Mutations in an antibody Fv modelled against a plant RNA polymerase

A phenylalanine, one residue short of the C-terminus, stood out in a mostly helical site on the target, a DNA-directed RNA polymerase sequence from Pentapetalae. All structures and outcomes here were computed, and none was tested at the bench.

Target sequence: MSGEEEENAAELKIGDEFLKAKCLMNCEVSLILEHKYEQLQQMSEDPMNQVSQVFEKSLQYVKRFSRYKNPDAVRQVRELLSRYQLAEFELCVLGNLCPETVEEAIAMVPSIKSRGRGHDDEAIEKMLNDMSLIKKFE

Starting Fv: VH: EVQLVESGGGLVQPGGSLRLSCAASGFTDTRQLEHWVRQAPGKGLEWVAVIAFSFILTAYADSVKGRFTISADTSKNTAYLQMNSLRAEDTAVYYCARSEHKEHEDYMYWGQGTLVTVSS VL: DIQMTQSPSSLSASVGDRVTITCRASQDIGDVLAWYQQKPGKAPKLLIYSDDELESGVPSRFSGSGSGTDFTLTISSLQPEDFATYYCQQDGSTPNTFGQGTKVEIK

Here is the predicted structure of the unmutated complex.
């Protein structure tokens, strides 16, 4: 018995709990963890001041995969993408993967062409070009 | 016809300040970037700073960070370079140049240059 | 930051010579490389953009080539007006770094 439904990314078949979740891009998480790391290192009198291995590995991961490192650039890309009526996960996939073409963006996030939001290719291309402009300042 | 015109160069003492302007005409509002490039006497070109007109984003060469500030007035299509704590090594001809993201990453348009001399 | 290394720093050549100038990037810059000509007392003038695209009004004796990290400007038959200093530049990321320049002098 194989009743498993084949997934179609264009139909946005992720769980409902993720559709409403507040999502952070890797670059946003990196800034938060770096700030927290600096705070922890300054609290030498705290017996839990040592940084856990999980924390260090998480920070290393998000730093490695952050597409934007400058705090001003990170803020600007969040503000830019927020103008496009994207679900939080759509915003974060685009900000994490930084597709270069409209075709790549649709392949990564097919749902931006669906659900009646009216994103035509010209609008998507403008968004991607603005994302790459901000990247020049990271 | 597209033109860039620098102004504001002159003689200033070390530690002093100077403000350069780059007025543009003939450009359409797009994804424009405005750059400052300097050339010390007898030396090569050195990139100094950039501003994106579409965003409040700037970048600076390490040699000028914390001392120079680039800004723009989009209503006048004009960029500015505020130079503080000037040093003798800042003596150069300062050019402004324009690029357009994705379309013309190159510096197709340059101003004539304005001389800044930092000397006691 | 991306370092741009130009070679040679100067050369002497005669009218009619074939001149080759090289530019090496410290990392892969794709094809986002421009070449500029500068005469004394003048602003730089764009010659080549996107590695090998000739700017409008630039004579066809100028050509660009290269890939990734190694780039070449060629003047197929040097003319009297070509004695100048030439700069390469990567303009895909900030800082938009220039090579140190190559002065082409009359022999």
């Amino acid at each position: 018995m194989s009743g498993e439904e084949e997934e179609n990314a264009a139909e946005l078949k992720i769980g409902d709990e993720f559709l409403k979740a507040k999502c952070l891009m890797n670059c946003e998480v990196s800034l938060i963890l770096e700030h927290k790391y600096e705070q922890l290192q300054q609290m030498s009198e705290d017996p839990m001041n040592q940084v856990s291995q999980v924390f260090e590995k998480s920070l290393q991961y998000v730093k490695r995969f952050s597409r934007y490192k400058n705090p001003d650039a990170v803020r600007q890309v969040r503000e830019l993408l927020s103008r496009y009526q994207l679900a939080e996960f759509e915003l974060c996939v685009l900000g994490n993967l930084c597709p270069e073409t409209v075709e790549e963006a649709i392949a990564m996030v097919p749902s931006i062409k669906s659900r009646g939001r009216g994103h035509d290719d010209e609008a998507i291309e403008k968004m991607l070009n603005d994302m790459s402009l901000i990247k020049k300042f990271e | 016809e597209v033109q860039l015109v620098e102004s504001g160069g002159g003689l200033v003492q070390p530690g002093g300040s100077l403000r350069l302007s780059c007025a543009a005409s003939g450009f359409t509002d797009t994804r424009q970037l405005e750059h400052w490039v300097r050339q010390a006497p007898g030396k090569g070109l050195e990139w100094v700073a950039v501003i994106a007109f579409s965003f409040i984003l700037t970048a600076y060469a390490d040699s000028v960070k914390g001392r120079f500030t680039i800004s723009a007035d989009t209503s006048k299509n004009t960029a500015y370079l505020q130079m503080n704590s000037l040093r003798a090594e800042d003596t150069a001809v300062y050019y402004c140049a324009r690029s357009e993201h994705k379309e013309h990453e190159d510096y197709m348009y340059w101003g004539q240059g304005t001389l800044v001399t930092v000397s006691s | 930051d991306i370092q741009m290394t130009q070679s040679p720093s100067s050369l002497s050549a005669s009218v009619g010579d074939r001149v080759t100038i090289t530019c090496r990037a410290s990392q892969d810059i794709g094809d986002v490389l421009a070449w500029y000509q500068q005469k004394p007392g003048k602003a730089p003038k764009l010659l080549i953009y996107s590695d090998d695209e000739l700017e409008s009004g630039v004579p066809s004796r100028f050509s660009g080539s290269g890939s990734g990290t190694d780039f070449t400007l060629t003047i197929s038959s040097l003319q009297p007006e070509d004695f100048a200093t030439y700069y390469c530049q990567q303009d895909g990321s900030t800082p938009n770094t220039f090579g140190q320049g190559t002065k082409v002098e009359i022999k």

H: and L: mark the binder's heavy and light chains, target residues have no prefix, and numbering is sequential along each chain. Each variant was built on the baseline, the best design so far, initially the starting Fv.

The first variant combined H:L57->K and L:D91->R. H:L57, in CDR-H2, had packed against D72, Q76, I134 and F137, while L:D91, in CDR-L3, had grazed K136. With these mutations, binding would probably be severely compromised. No reliable pose emerged, but the new positive charges may have suited neither the nonpolar I134 and F137 nor the positive K136.

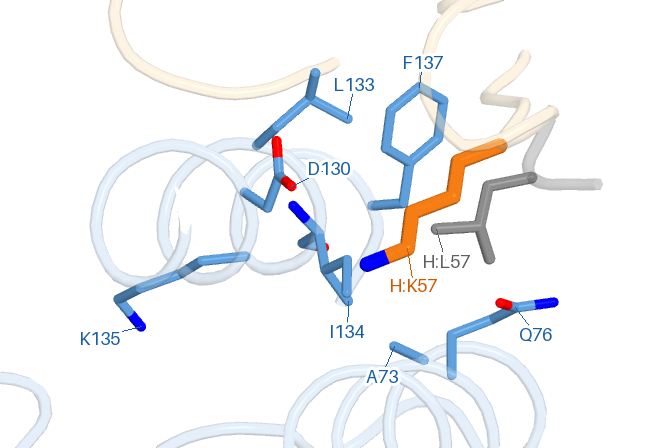
H:L57->K is overlaid on the baseline pose near Q76, I134 and F137, with the old side chain gray, the new one orange and target residues blue. Only one of the repeated predictions is pictured each time, with dashes for its possible hydrogen bonds; some don't hold up in repeat predictions, and the text doesn't count them.

Next came H:L33->W, H:L57->Y and L:G92->A. H:L33, in CDR-H1, had rested on L133, K136 and F137, H:L57 had also met F137, and L:G92 had brushed K136. The variant was predicted to bind much less strongly than the baseline. It could not be placed confidently. All three side chains grew, so crowding was plausible.

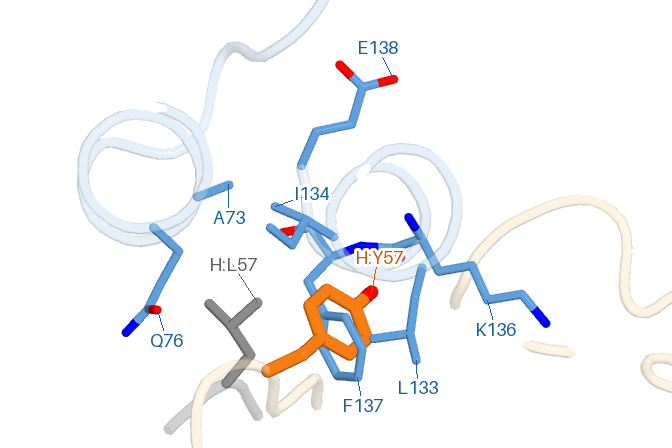
H:L57->Y is overlaid on the baseline pose beside Q76, I134 and F137.

H:L33->W was then combined with H:F55->N and L:T94->D. Alongside H:L33, H:F55 of CDR-H2 had covered L133, as well as Q76, D130 and I134, and L:T94 had hydrogen-bonded to the K136 backbone. The modelled Fv now bound far less readily. Its position was uncertain, and losing the aromatic cover over L133 and I134 was one of several possible causes.

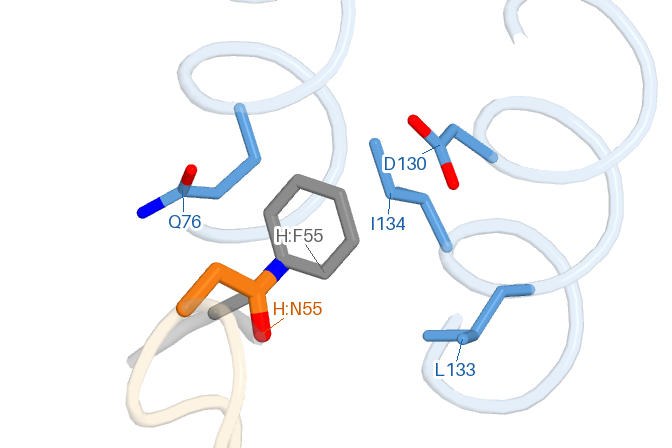
H:F55->N is overlaid on the baseline pose with Q76, D130, L133 and I134.

H:F55->L and H:H101->F changed that same phenylalanine and a CDR-H3 histidine, which had packed against S132, L133 and K136 and hydrogen-bonded to S132 and the N129 and L133 backbones. This variant was a far worse predicted binder than the baseline. Its contacts were unresolved, though a phenyl ring could not have made histidine's hydrogen bonds, which may have contributed.

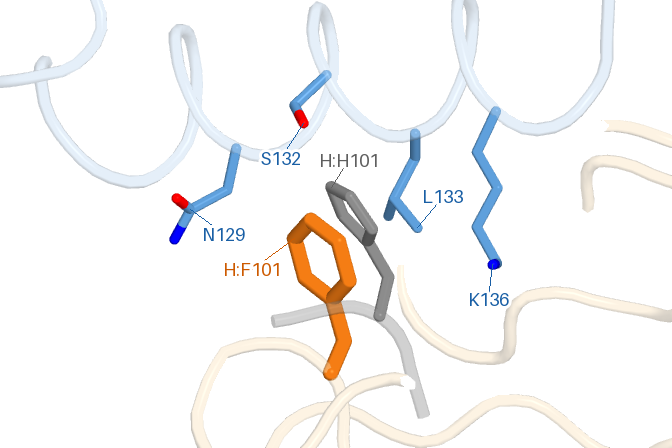
H:H101->F is shown with N129, S132, L133 and K136.

H:F55->L and H:H101->F were repeated with H:E105->D, shortening a CDR-H3 glutamate that had formed a salt bridge with K136. The prediction flagged a possible large loss of affinity. Again no dependable pose was found, and the shorter acid evidently did not compensate for the other mutations.

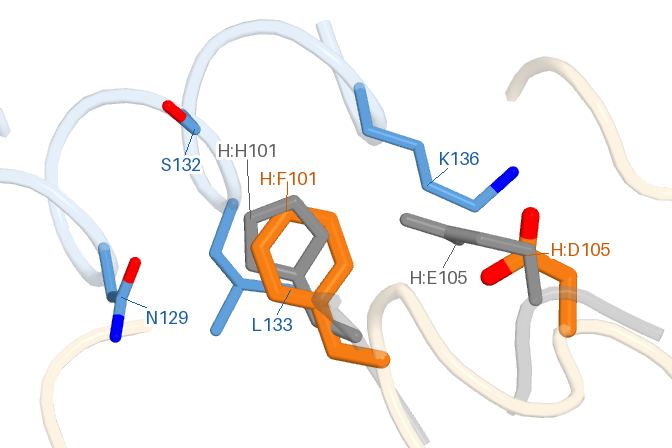
H:H101->F and H:E105->D are shown with N129, S132, L133 and K136.

Another variant carried H:L33->I, H:A52->Q and H:I56->A. H:L33 and H:A52 had both lain against F137, whereas H:I56 had made no lasting contact. Predicted binding deteriorated sharply. The pose was unclear, but a longer polar side chain at H:52 or altered branching at H:33 could have spoiled the fit around F137.

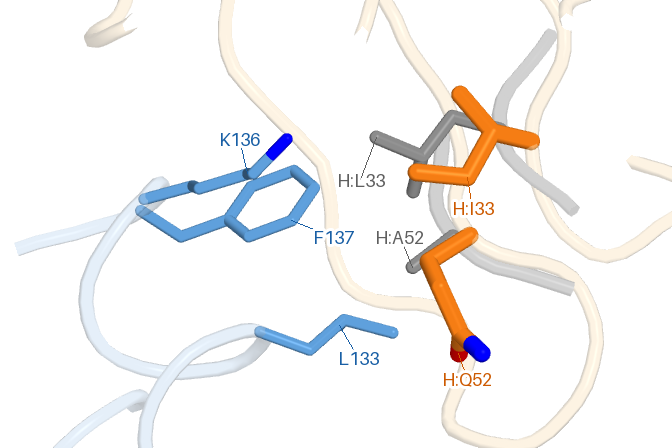
H:L33->I and H:A52->Q are overlaid on the baseline pose near L133, K136 and F137.

H:L57->F, H:T58->V and L:G92->N followed, replacing the leucine beside I134 and F137 and residues that had only skimmed F137 and K136, respectively. If these were made, binding would probably be greatly weakened. No trustworthy contacts were obtained. The ring may have been too bulky for leucine's place, though its effect was not isolated.

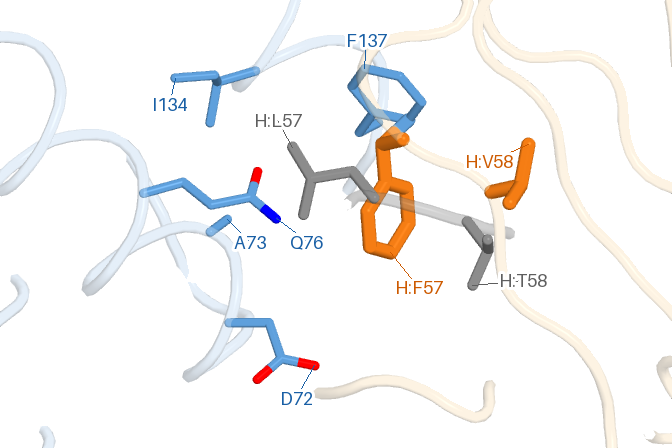
H:L57->F and H:T58->V are shown with D72, Q76, I134 and F137.

H:L57->F was also tried with H:L33->E and H:I56->F. Both leucines had touched F137, and H:I56 had lacked a steady partner. This variant was expected to bind far more weakly than the baseline. It had no convincing pose, and a carboxylate beside L133 and F137 would plausibly have been costly to bury.

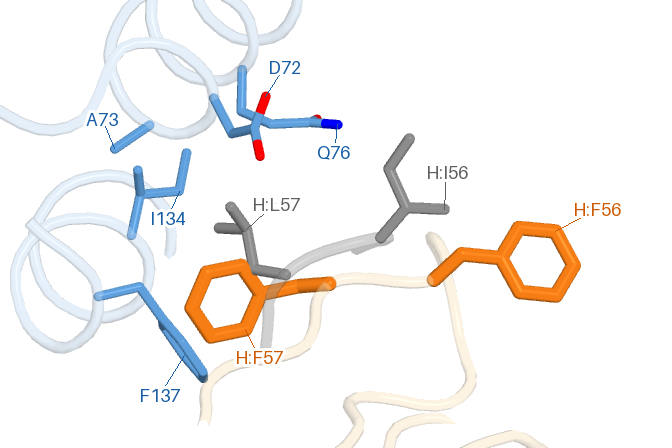
H:L57->F and H:I56->F are overlaid on the baseline pose near D72, Q76, I134 and F137.

H:F55->L, H:T58->F and L:T94->Q altered the ring over L133 and I134, a marginal F137 contact and the threonine bonded to the K136 backbone. In the prediction, the Fv bound much less readily. With no reliable pose, the contacts offered no explanation.

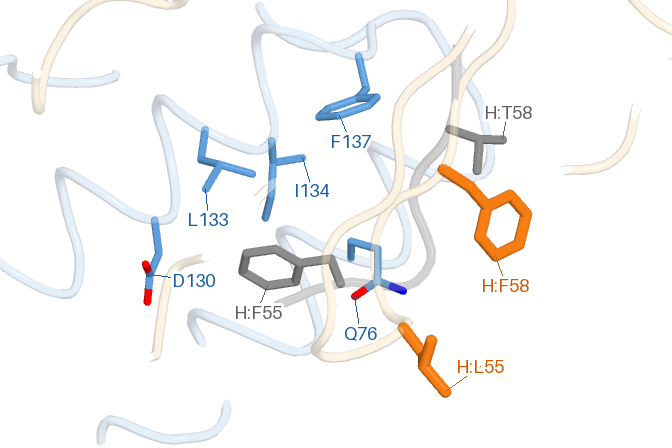
H:F55->L and H:T58->F are overlaid on the baseline pose with L133, I134 and F137.

The next set was H:L57->S, H:K102->T and L:T94->Y. H:L57 had spanned D72, Q76, I134 and F137, H:K102 had leaned on N129, and L:T94 had held the K136 backbone. The variant was computed to be a much poorer binder than the baseline. H:S57 hydrogen-bonded to Q76 and still met F137, H:T102 scarcely reached N129, and L:Y94 packed against K136 and F137 without threonine's hydrogen bond. H:H101 lost its bonds to N129 and S132. These losses and the thinner CDR-H2 packing apparently outweighed the added contacts around K136.

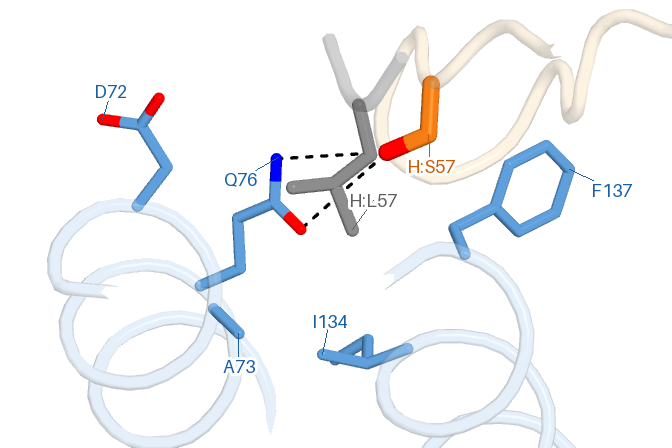
H:L57->S is shown with D72, Q76, I134 and F137.

H:I51->T and H:E105->V replaced a faint F137 contact and the salt bridge partner of K136. Modelled binding fell steeply. H:T51 made no stable contact, H:V105 lay against F137, and L:D91 took over pairing with K136. H:H101 again lost its bonds to N129 and S132, so a disturbed CDR-H3 may have mattered as much as the missing charge.

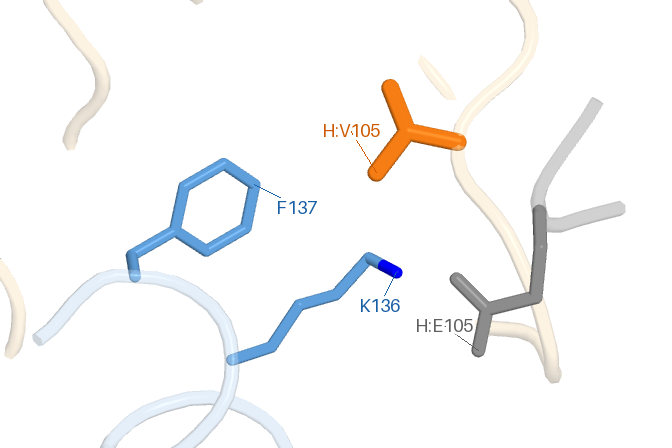
H:E105->V is shown with K136 and F137.

H:T30->D, in CDR-H1, was paired with L:S93->V, in CDR-L3. Neither original residue had touched the target consistently. With this pair, binding would probably be improved, and it became the baseline. L:V93 packed against the terminal E138, L:T94 gained a backbone-to-backbone hydrogen bond with K136, and H:L57 reached A73. H:D30 had no steady partner, and H:H101 lost its bonds to the N129 and L133 backbones. A closer fit of CDR-L3 to the target's tail was a likely reason, although neither mutation was tested alone.

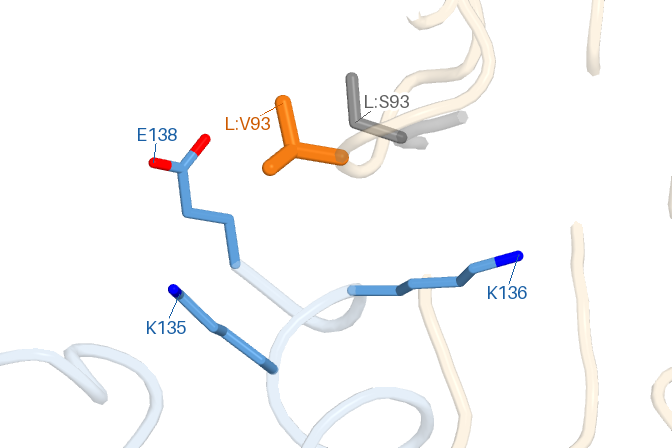
L:S93->V is shown with K135, K136 and E138.

Onto that baseline went H:R31->N, H:E103->V and L:N96->E. H:R31 and L:N96 had made no regular contact, while H:E103, in CDR-H3, had sat near the similarly charged E125. The prediction flagged a possible affinity gain, and all three were carried forward. H:N31 hydrogen-bonded to D130, and L:E96 formed a salt bridge with K136. H:V103 nestled against E100, L128 and N129, with a backbone hydrogen bond to N129. H:H104 also bonded to E100, and H:H101 regained the L133 backbone. Relieved repulsion, added packing and new polar partners could each have helped.

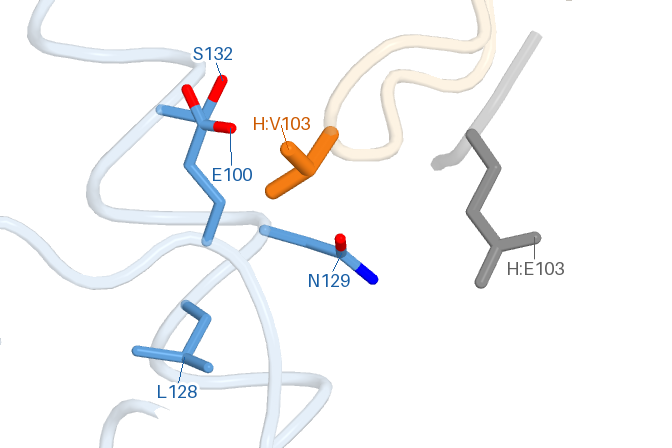
H:E103->V is shown near E100, L128 and N129, with the previous binder overlaid on the new pose.

H:F55->L and L:T94->A were made on the updated baseline. There H:F55 had contacted Q76, L80, D130, L133 and I134, and L:T94 had touched F137 and bonded to the K136 backbone through both side chain and backbone. Predicted binding deteriorated, and the baseline stood. H:L55 kept D130, L133 and I134 but not Q76 or L80, L:A94 kept only the backbone-to-backbone bond, and H:L57 left D72 and Q76. The smaller side chains probably covered too little of the site.

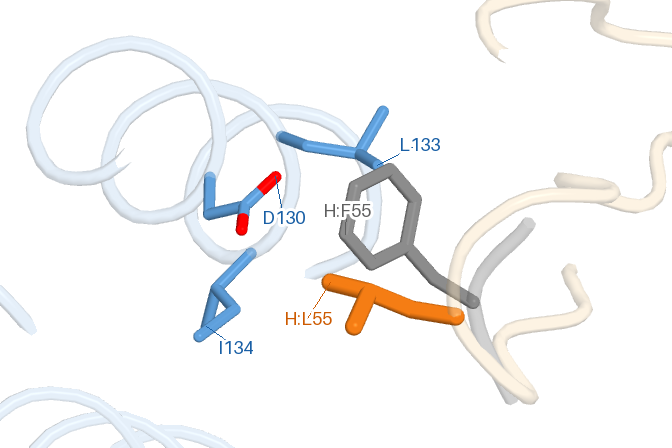
H:F55->L is shown near D130, L133 and I134, with the previous binder overlaid on the new pose.

The best design thus carried H:T30->D, H:R31->N, H:E103->V, L:S93->V and L:N96->E. It was predicted to bind far better than the start, with moderate confidence in the interface. In its model H:D30 formed a salt bridge with K126, and K136 paired with H:D106 and L:E96 in place of H:E105.

Final Fv: VH: EVQLVESGGGLVQPGGSLRLSCAASGFTDDNQLEHWVRQAPGKGLEWVAVIAFSFILTAYADSVKGRFTISADTSKNTAYLQMNSLRAEDTAVYYCARSEHKVHEDYMYWGQGTLVTVSS VL: DIQMTQSPSSLSASVGDRVTITCRASQDIGDVLAWYQQKPGKAPKLLIYSDDELESGVPSRFSGSGSGTDFTLTISSLQPEDFATYYCQQDGVTPETFGQGTKVEIK

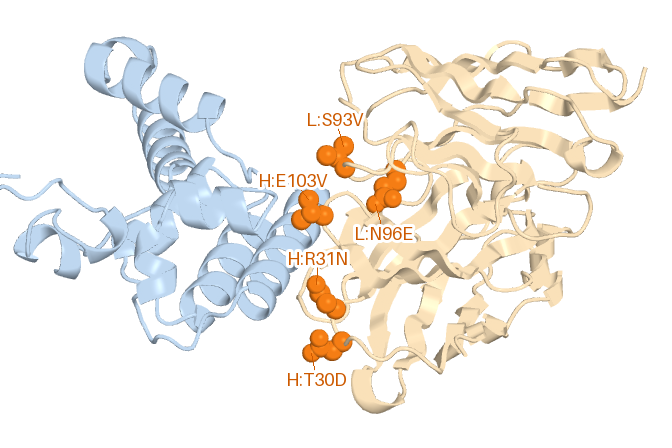
The whole final complex is shown with the target pale blue, the binder pale orange and the mutated side chains as orange spheres.

Overall, the predictions favored a nonpolar core over L133, I134 and F137: leucines at H:33 and H:57, phenylalanine at H:55, and compact H:V50, H:A52 and H:A59 around F137. Beside it they favored hydrogen-bonding side chains, with H:H101 at S132, H:N31 at D130 and L:T94 at the K136 backbone. At the rim, the preferred design put acids near K126 and K136, and valines at H:103 against L128 and at L:93 against E138.

The predictions argued against an acid near E125 and against resizing or charging the core. Every variant that changed H:L33, H:F55, H:L57, H:H101, H:E105 or L:T94 fared worse, although mutations always came in groups and individual blame remained uncertain. The predicted gains came from keeping the core and recruiting positions that had offered the target nothing steady or only a like charge.